An arginine sits in a loop of acetylglutamate kinase from Bacteroidota, between a cluster of acidic residues and a short helix. This loop and helix form the site for a designed nanobody (VHH). All structures and outcomes here come from computer modelling, and real binding may differ.

Target sequence: MHLIYSFEKAGVLEDATDDNSVIRNINPLIYRSLKERQKVFAGMIPKLDNAFEAIRSGVSKVIIGKGEQLAELITGTAGTTITDAA

Starting nanobody: QVQLVESGGGLVQAGGSLRLSCAASGFTGSVWRMEWYRQAPGKEREGGSFSSSPGHGTRYADSVKGRFTISRDNAKNTVYLQMNSLKPEDTAVYYCNVLERDSDGPLTFYWGQGTQVTVSA

Folding the sequences together gives this model.
């Protein structure tokens, strides 16, 4: 089971000025590293925190991306996938 | 397919030095960023530093600033960590981490298997 979170960007971006710089995979360690490097703007933090809360509650993964790409998000070919896996 | 091979770990006396290497291969995209992380027994992984971040140079955790230096050989897709003035608290498994950028723009993180560094008093 997985959830899809709609977002105004194609996913979590490595470079906020580059809409193509979508990070495909984020686990808790990567998330901590991104925050330490100030690579996550404040608007994304609540979505990422909620994603990891869902993972802890039994969801297998959360996918963050644009609603316009819903088919690609469902198939895993777009967006940022959030898991607890290493 | 994608492989990260860390080497250079071992046993060293306090005050000594080690140089870690991480050779990256099997990528179909470009190697965007290479970093070192470490994990001591019973601790979560601690982020280190990296190279090749566009426009911003290297960054180090406070606990290693001035003692550790990261460098990168892009021709070999290899990142090095020079570790000087080693202390027993630097004892950890050191992991290489690589961020690959696909030609279409997306990025993927990969981890190595780690190399053990042990610093004796």
């Amino acid at each position: 089971m997985h959830l899809i979170y709609s977002f105004e960007k194609a996913g979590v971006l490595e470079d906020a000025t580059d809409d193509n710089s979508v990070i495909r995979n984020i686990n808790p360690l990567i998330y901590r590293s991104l925050k330490e490097r100030q690579k996550v703007f404040a608007g994304m933090i609540p979505k990422l925190d909620n994603a990891f809360e869902a993972i802890r509650s039994g969801v297998s993964k959360v996918i963050i991306g644009k609603g316009e790409q819903l088919a690609e998000l469902i198939t895993g070919t777009a967006g940022t996938t959030i898991t607890d896996a290493a | 397919q994608v492989q990260l091979v860390e080497s250079g770990g071992g046993l060293v006396q306090a005050g000594g030095s080690l140089r870690l290497s991480c050779a990256a291969s099997g990528f179909t995209g470009s190697v965007w960023r290479m970093e070192w992380y470490r994990q001591a027994p019973g601790k979560e992984r601690e982020g280190g530093s990296f190279s090749s971040s566009p426009g911003h140079g290297t960054r180090y955790a406070d606990s290693v600033k001035g003692r550790f230096t990261i460098s990168r050989d892009n021709a070999k897709n290899t990142v090095y960590l020079q570790m000087n003035s080693l202390k027993p608290e630097d004892t950890a498994v050191y992991y290489c981490n690589v961020l690959e950028r696909d030609s279409d723009g997306p990025l993927t993180f990969y981890w190595g298997q780690g190399t053990q560094v042990t610093v004796s008093a």

Numbering runs sequentially along each chain, with no antibody scheme. In the starting model, the binder's CDR3 lies along the target loop around Arg24, its framework meets the helix near Leu29 and Ser33, and its CDR1 pairs charges with target Glu14 and Arg37. Each variant is compared with the parent, the best design up to that point. Swaps are always in the binder.

## Variant 1: p.Thr108Asn

Thr108, in CDR3, only grazes target Arg24 and Asn25. Asparagine here is expected to hurt badly. No reliable pose emerges, and the threonine's faint contacts do not explain such a loss.

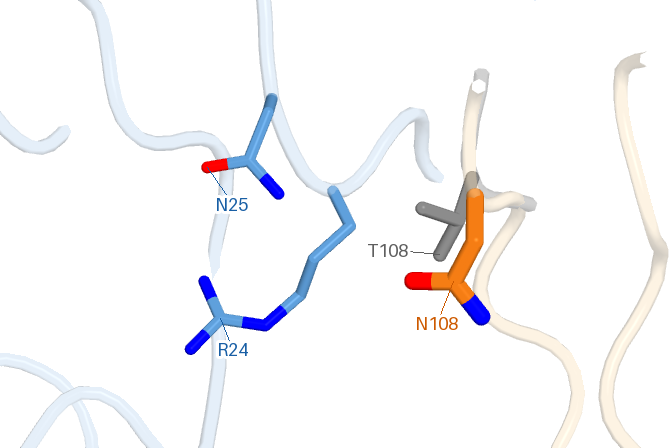
p.Thr108Asn near target Arg24 and Asn25, with the old side chain gray, the new one orange and target residues blue. Dashes in these pictures mark polar contacts in a single prediction; a bond that most other predictions lack is treated as absent in the text.

## Variant 2: p.Leu107Val

Leu107, in CDR3, rests on target Glu14 and Ser21 and makes backbone-to-backbone hydrogen bonds with Val22 and Arg24. The shorter valine is predicted to be harmless but no improvement, so the parent stays. The binder moves: Val107 pairs with the backbone of target Ile4, and binder Trp32 meets target Leu70. The tie therefore does not show that valine fits the original spot.

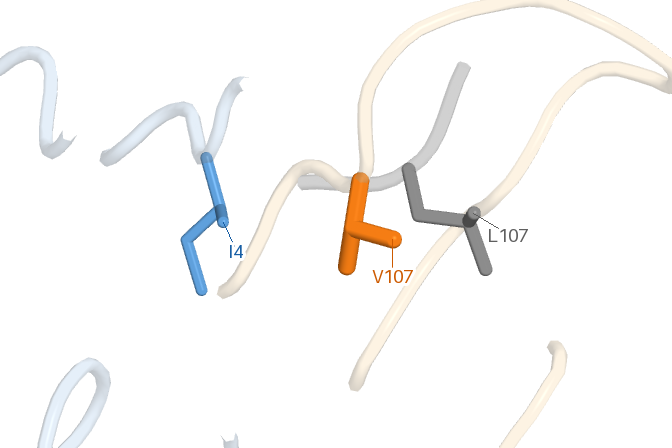
p.Leu107Val by target Ile4, with the old binder overlaid on the new pose.

## Variant 3: p.Leu99Asp

CDR3's Leu99 lies at the edge of target Glu14. With aspartate, the nanobody is predicted to bind far worse, and its placement becomes uncertain. A carboxylate beside the glutamate probably brings repulsion.

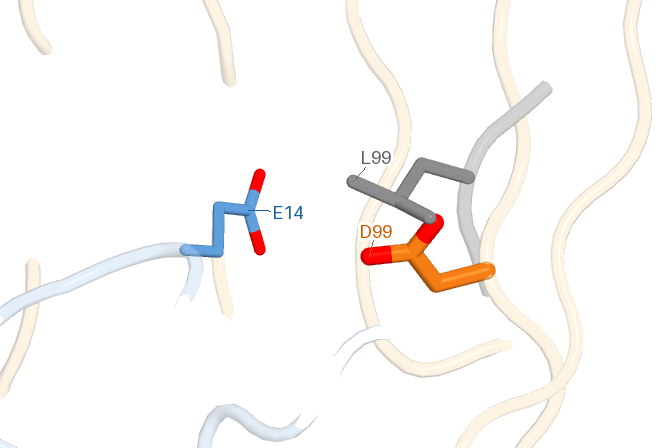
p.Leu99Asp beside target Glu14.

## Variant 4: p.Leu107Gly

This swap removes the side chain that lies against target Glu14 and Ser21. It is predicted to be very harmful, leaving no dependable pose. Glycine can still form backbone hydrogen bonds, but lost packing and added flexibility may keep the strand from settling.

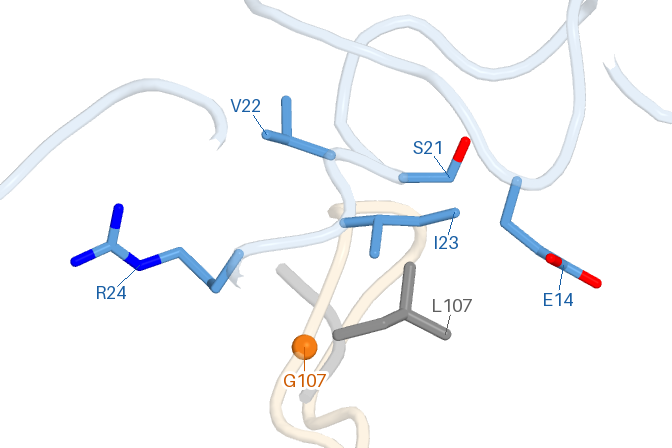
p.Leu107Gly overlaid on the parent's pose, with target Glu14 and Ser21 through Arg24.

## Variant 5: p.Gly105Ala/p.Phe109Tyr

In CDR3, Gly105 skims target Asn20, Ser21 and Val22, while Phe109 presses on Ile23 and Ile30 and hydrogen-bonds to Asn25 through backbone. Together the swaps are expected to hurt greatly. The model finds no convincing complex. Alanine might restrict the loop, or the tyrosine hydroxyl might sit poorly among isoleucines; the two effects cannot be separated.

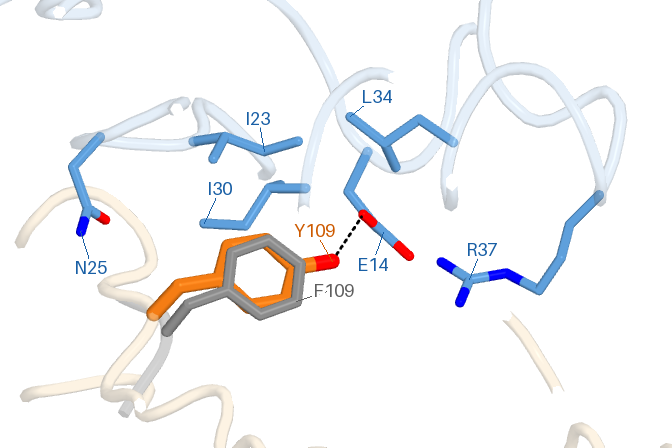
p.Phe109Tyr among target Glu14, Ile23, Asn25, Ile30, Leu34 and Arg37.

## Variant 6: p.Thr108Tyr

A large aromatic replaces the threonine that brushes target Arg24 and Asn25. Predicted binding is about the same, and the parent is retained. The pose changes, with Tyr108 against target Met1 and Leu3 and binder Trp32 again on target Leu70. This says little about tyrosine next to Arg24.

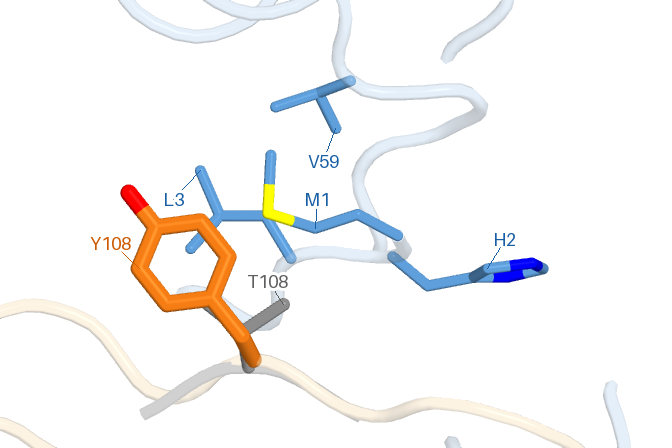
p.Thr108Tyr with target Met1, His2, Leu3 and Val59, the old binder overlaid on the new pose.

## Variant 7: p.Arg101Tyr

Arg101, in CDR3, forms a salt bridge with target Asp18 and leans on Ser21. The tyrosine variant is predicted to bind much worse. It has no trustworthy pose, plausibly because a positive charge is gone from an acidic stretch of the site.

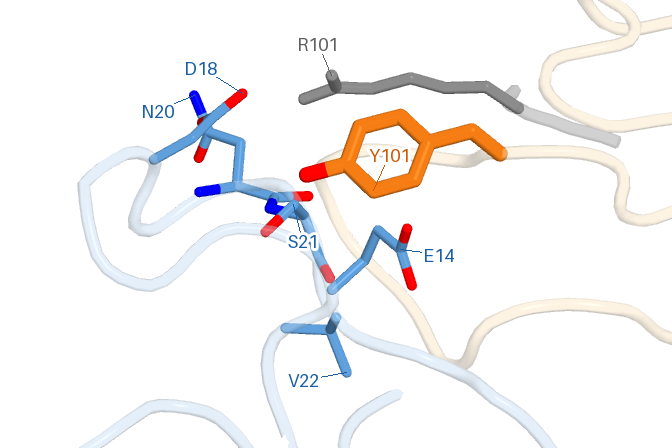
p.Arg101Tyr overlaid on the parent's pose, near target Glu14, Asp18 and Asn20 through Val22.

## Variant 8: p.Arg101Trp

Tryptophan takes the place of the same partner of target Asp18 and Ser21. It is expected to hurt, though less than tyrosine. The docking is again unresolved, suggesting that a broad ring cannot replace the charge pair.

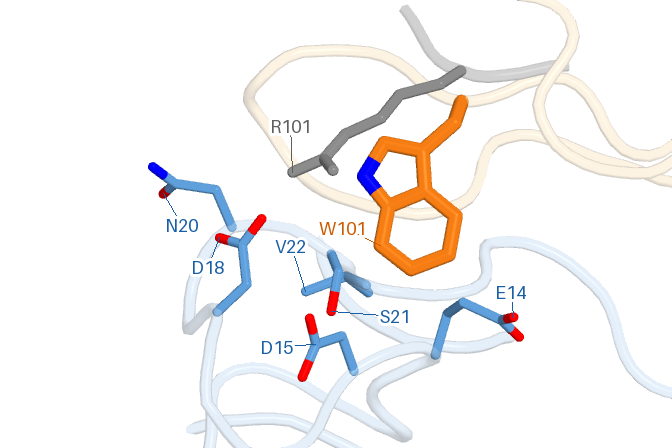
p.Arg101Trp overlaid on the parent's pose, near target Glu14, Asp15, Asp18 and Ser21.

## Variant 9: p.Arg101Thr

Here the arginine reaching target Asp18 and Ser21 becomes small and polar. The swap is predicted to be harmful, with no firm pose. Since large and small neutral residues all lose ground, missing charge is a likelier shared cause than crowding.

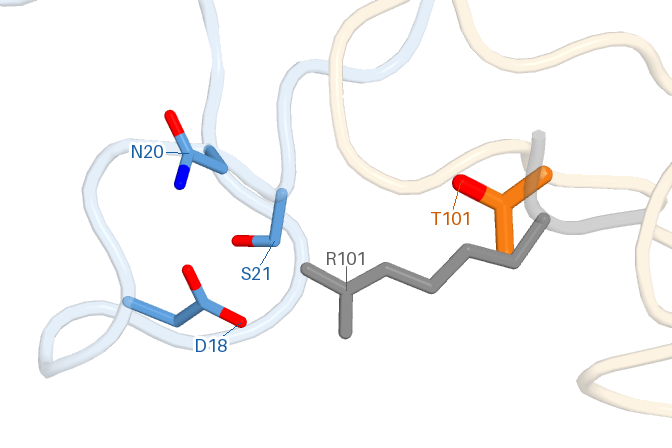
p.Arg101Thr overlaid on the parent's pose, with target Asp18, Asn20 and Ser21.

## Variant 10: p.Leu107Asp

The leucine lying on target Glu14 and Ser21 becomes an acid. This is expected to hurt severely. The binder cannot be placed with confidence; aspartate likely gives up nonpolar packing while also repelling Glu14.

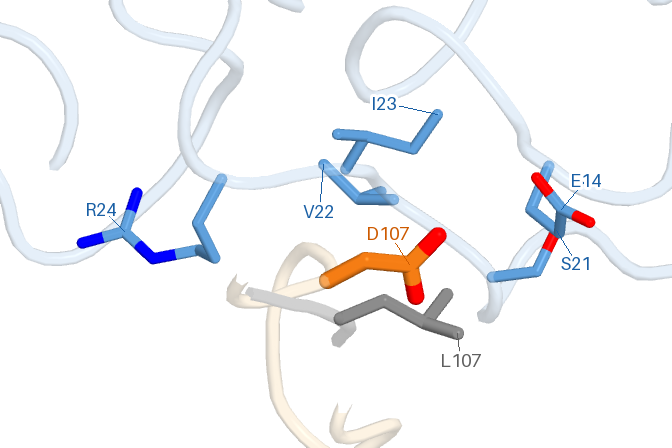
p.Leu107Asp overlaid on the parent's pose, with target Glu14 and Ser21 through Arg24.

## Variant 11: p.Arg101Tyr/p.Leu107Phe

Aromatics replace both the arginine paired with target Asp18 and the leucine against Glu14 and Ser21. The pair is predicted to bind far worse and yields no credible pose. Tyr101 alone already does this, so phenylalanine offers no rescue, though its own effect is unknown.

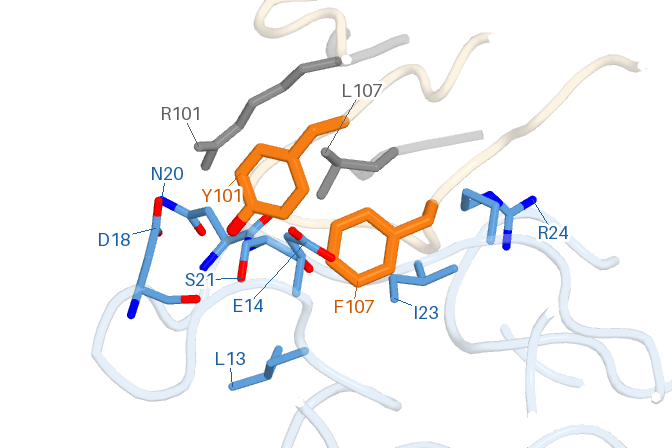
p.Arg101Tyr/p.Leu107Phe overlaid on the parent's pose, near target Glu14, Asp18, Ser21 and Ile23.

## Variant 12: p.Pro106Tyr

Pro106, in CDR3, sits against target Arg24. Tyrosine is predicted to be helpful, and this variant becomes the parent. The pose shifts, and the ring contacts target Val22, Arg24, Ala78 and Gly79, with a hydrogen bond to the Gly79 backbone. Binder Asp104 gains a salt bridge to target Arg24, and binder Arg101 a hydrogen bond to the backbone of target Asn20. Tyrosine seems to profit from spanning two target loops.

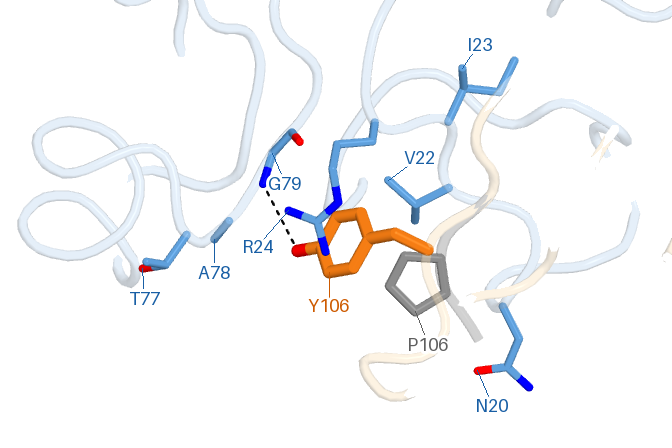
p.Pro106Tyr among target Asn20, Val22 through Arg24, and Thr77 through Gly79.

## Variant 13: p.Gly47Thr

Framework Gly47 makes only glancing contact with Ser33 and Glu36 of the target helix. Threonine is predicted to be harmless, with no real gain, and is not kept. It settles against Ser33, so there appears to be room for a small side chain.

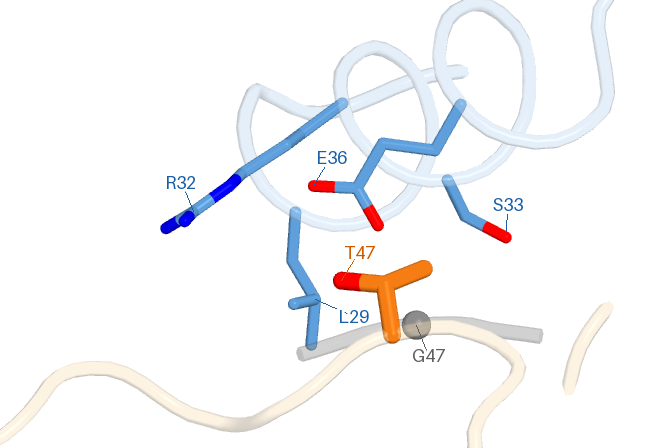
p.Gly47Thr facing target Leu29, Arg32, Ser33 and Glu36.

## Variant 14: p.Gly48Val/p.Thr108Asp

Framework Gly48 just reaches target Ser33, and Thr108 just reaches Arg24. The double swap is expected to help, and both changes carry forward. Val48 has no lasting target contact, while Asp108 lies against Arg24, a natural partner for an acid.

Elsewhere, binder Trp32 gains a hydrogen bond to target Glu14, binder Arg33 packs against that glutamate, and binder Phe50 meets target Glu36. Binder Tyr37 loses a hydrogen bond to target Ser33, and binder Arg59 its packing on target Arg37. Charge matching or a firmer framework could be responsible, but neither swap is tested alone.

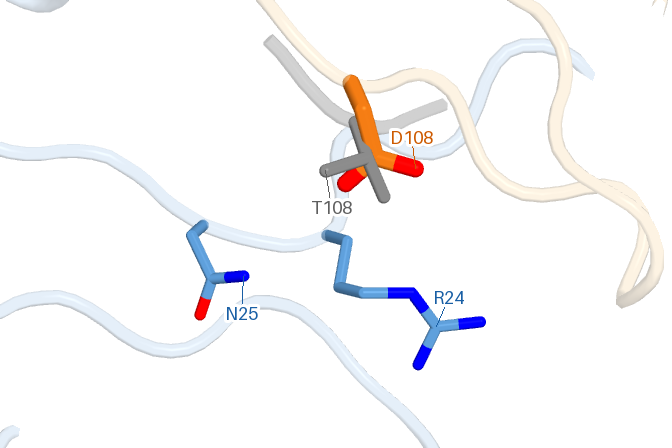
p.Thr108Asp beside target Arg24 and Asn25.

## Variant 15: p.Phe109Leu

Phe109 covers target Ile23 and Ile30. With leucine the design is predicted to bind better, making it the new parent. Leu109 keeps only the Ile30 contact. Binder Trp32 also loses its hydrogen bond to target Glu14, and binder Glu44 its salt bridge to target Arg32. The contacts do not explain the gain, though a smaller nonpolar side chain may fit more easily.

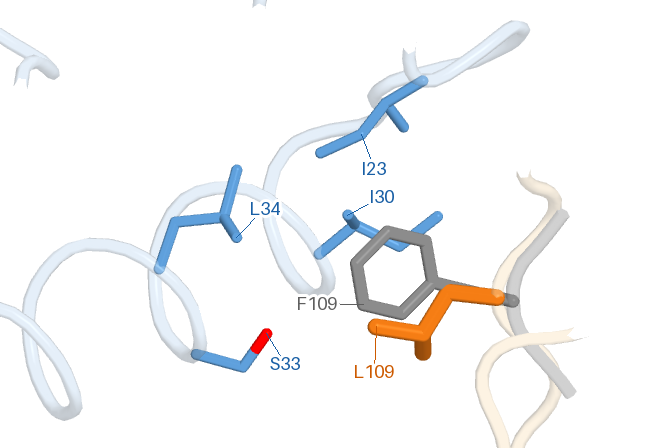
p.Phe109Leu near target Ile23, Ile30, Ser33 and Leu34.

## Variant 16: p.Pro54Ser/p.Asp104Asn

Pro54, in CDR2, grazes target Asp15, and Asp104, in CDR3, is salt-bridged to Arg24. The combination is predicted to be harmful. Neither new residue holds a steady target contact. Binder Asp102 and Asp108 lose their own salt bridges to Arg24, and Tyr106 its hydrogen bond to target Gly79. Neutralizing Asp104 may loosen this whole cluster, although Ser54 could contribute.

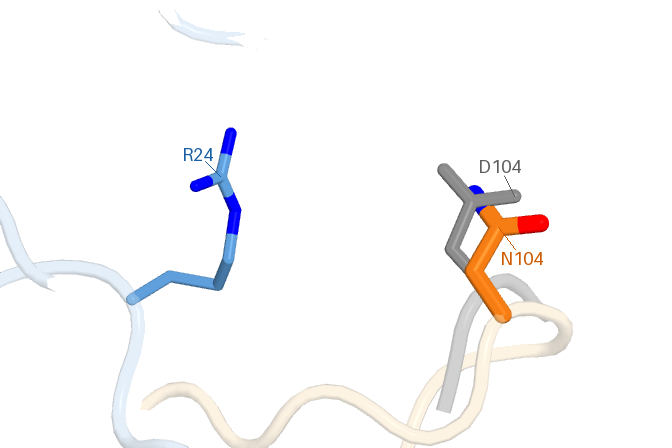
p.Asp104Asn beside target Arg24.

## Variant 17: p.Gly105Gln

Gly105 now only skims target Asn20. Glutamine is expected to hurt greatly, and no reliable pose remains. With so little contact to lose, the cause may be a loop shape that needs glycine, which would also fit the earlier variant containing Ala105.

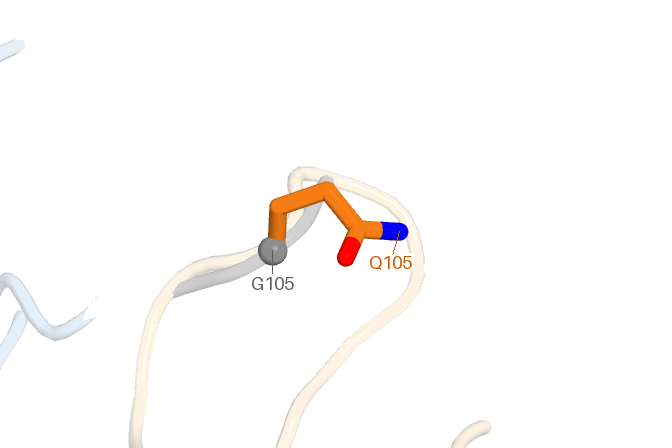
p.Gly105Gln, with no target residue near enough to draw.

## Variant 18: p.Gly47Pro/p.Asp104Glu

In this parent, Gly47 makes a backbone hydrogen bond to target Glu36, and Asp104 pairs with Arg24. The variant is predicted to bind far worse. Glu104 keeps the salt bridge, while Pro47 merely rests on Glu36. Binder Tyr37 and Arg45 lose hydrogen bonds to target Ser33 and Arg32, respectively, and binder Phe50 leaves Glu36. Proline, which lacks a backbone NH, is the likelier cause, but it is not tested alone.

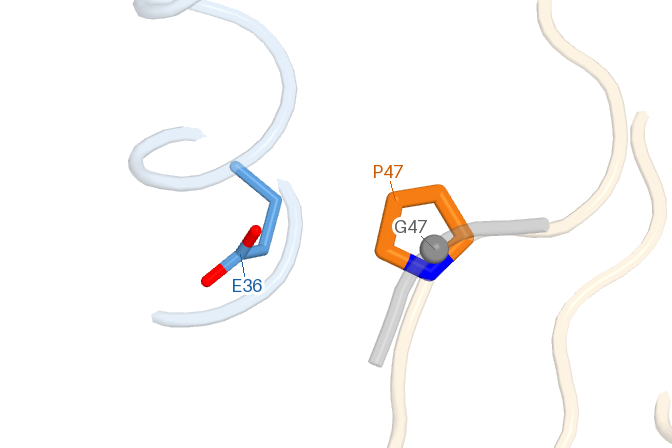
p.Gly47Pro against target Glu36.

## The resulting design

The best design is variant 15, carrying p.Gly48Val/p.Pro106Tyr/p.Thr108Asp/p.Phe109Leu. It is predicted to bind far better than the start, with moderate confidence in the modelled interface.

Final nanobody: QVQLVESGGGLVQAGGSLRLSCAASGFTGSVWRMEWYRQAPGKEREGVSFSSSPGHGTRYADSVKGRFTISRDNAKNTVYLQMNSLKPEDTAVYYCNVLERDSDGYLDLYWGQGTQVTVSA

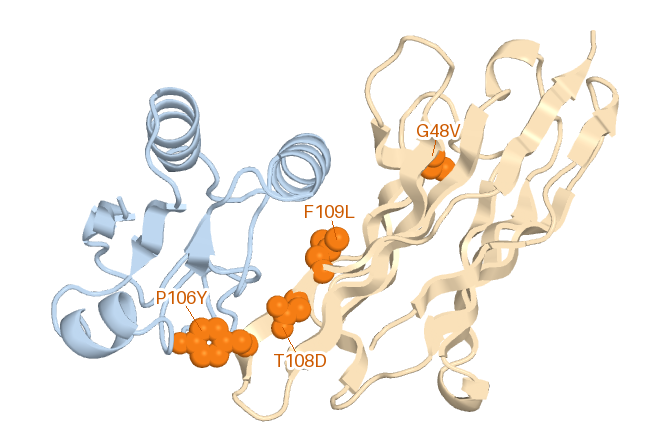
The final complex, with the target pale blue, the binder pale orange and the changed side chains as orange spheres.

## What the target wants

The predictions favor a CDR3 that surrounds target Arg24 with acids: Asp102, Asp104 and Asp108 all form salt bridges with it in the final model. Tyr106 reaches across to target Ala78 and Gly79. Leu107 supplies nonpolar packing and backbone pairing along the target loop, and Leu109 is preferred to phenylalanine against target Ile30.

Along the target helix, the final model uses binder Tyr37, Arg45 and Trp111 around Leu29 to Ser33, the Gly47 backbone at Glu36, and Phe50 from Glu36 to Phe41. In CDR1, Arg33 and Glu35 provide opposite charges for target Glu14 and Arg37.

The predictions disfavor acids at binder positions 99 and 107 near target Glu14, glycine at 107, and replacing Gly105. Asparagine at 108 and the neutral replacements tried for Arg101 fare poorly in the starting design, although Arg101 is not among the final model's main contacts. Proline at 47 and asparagine at 104 also look best avoided, on the weaker evidence of paired swaps.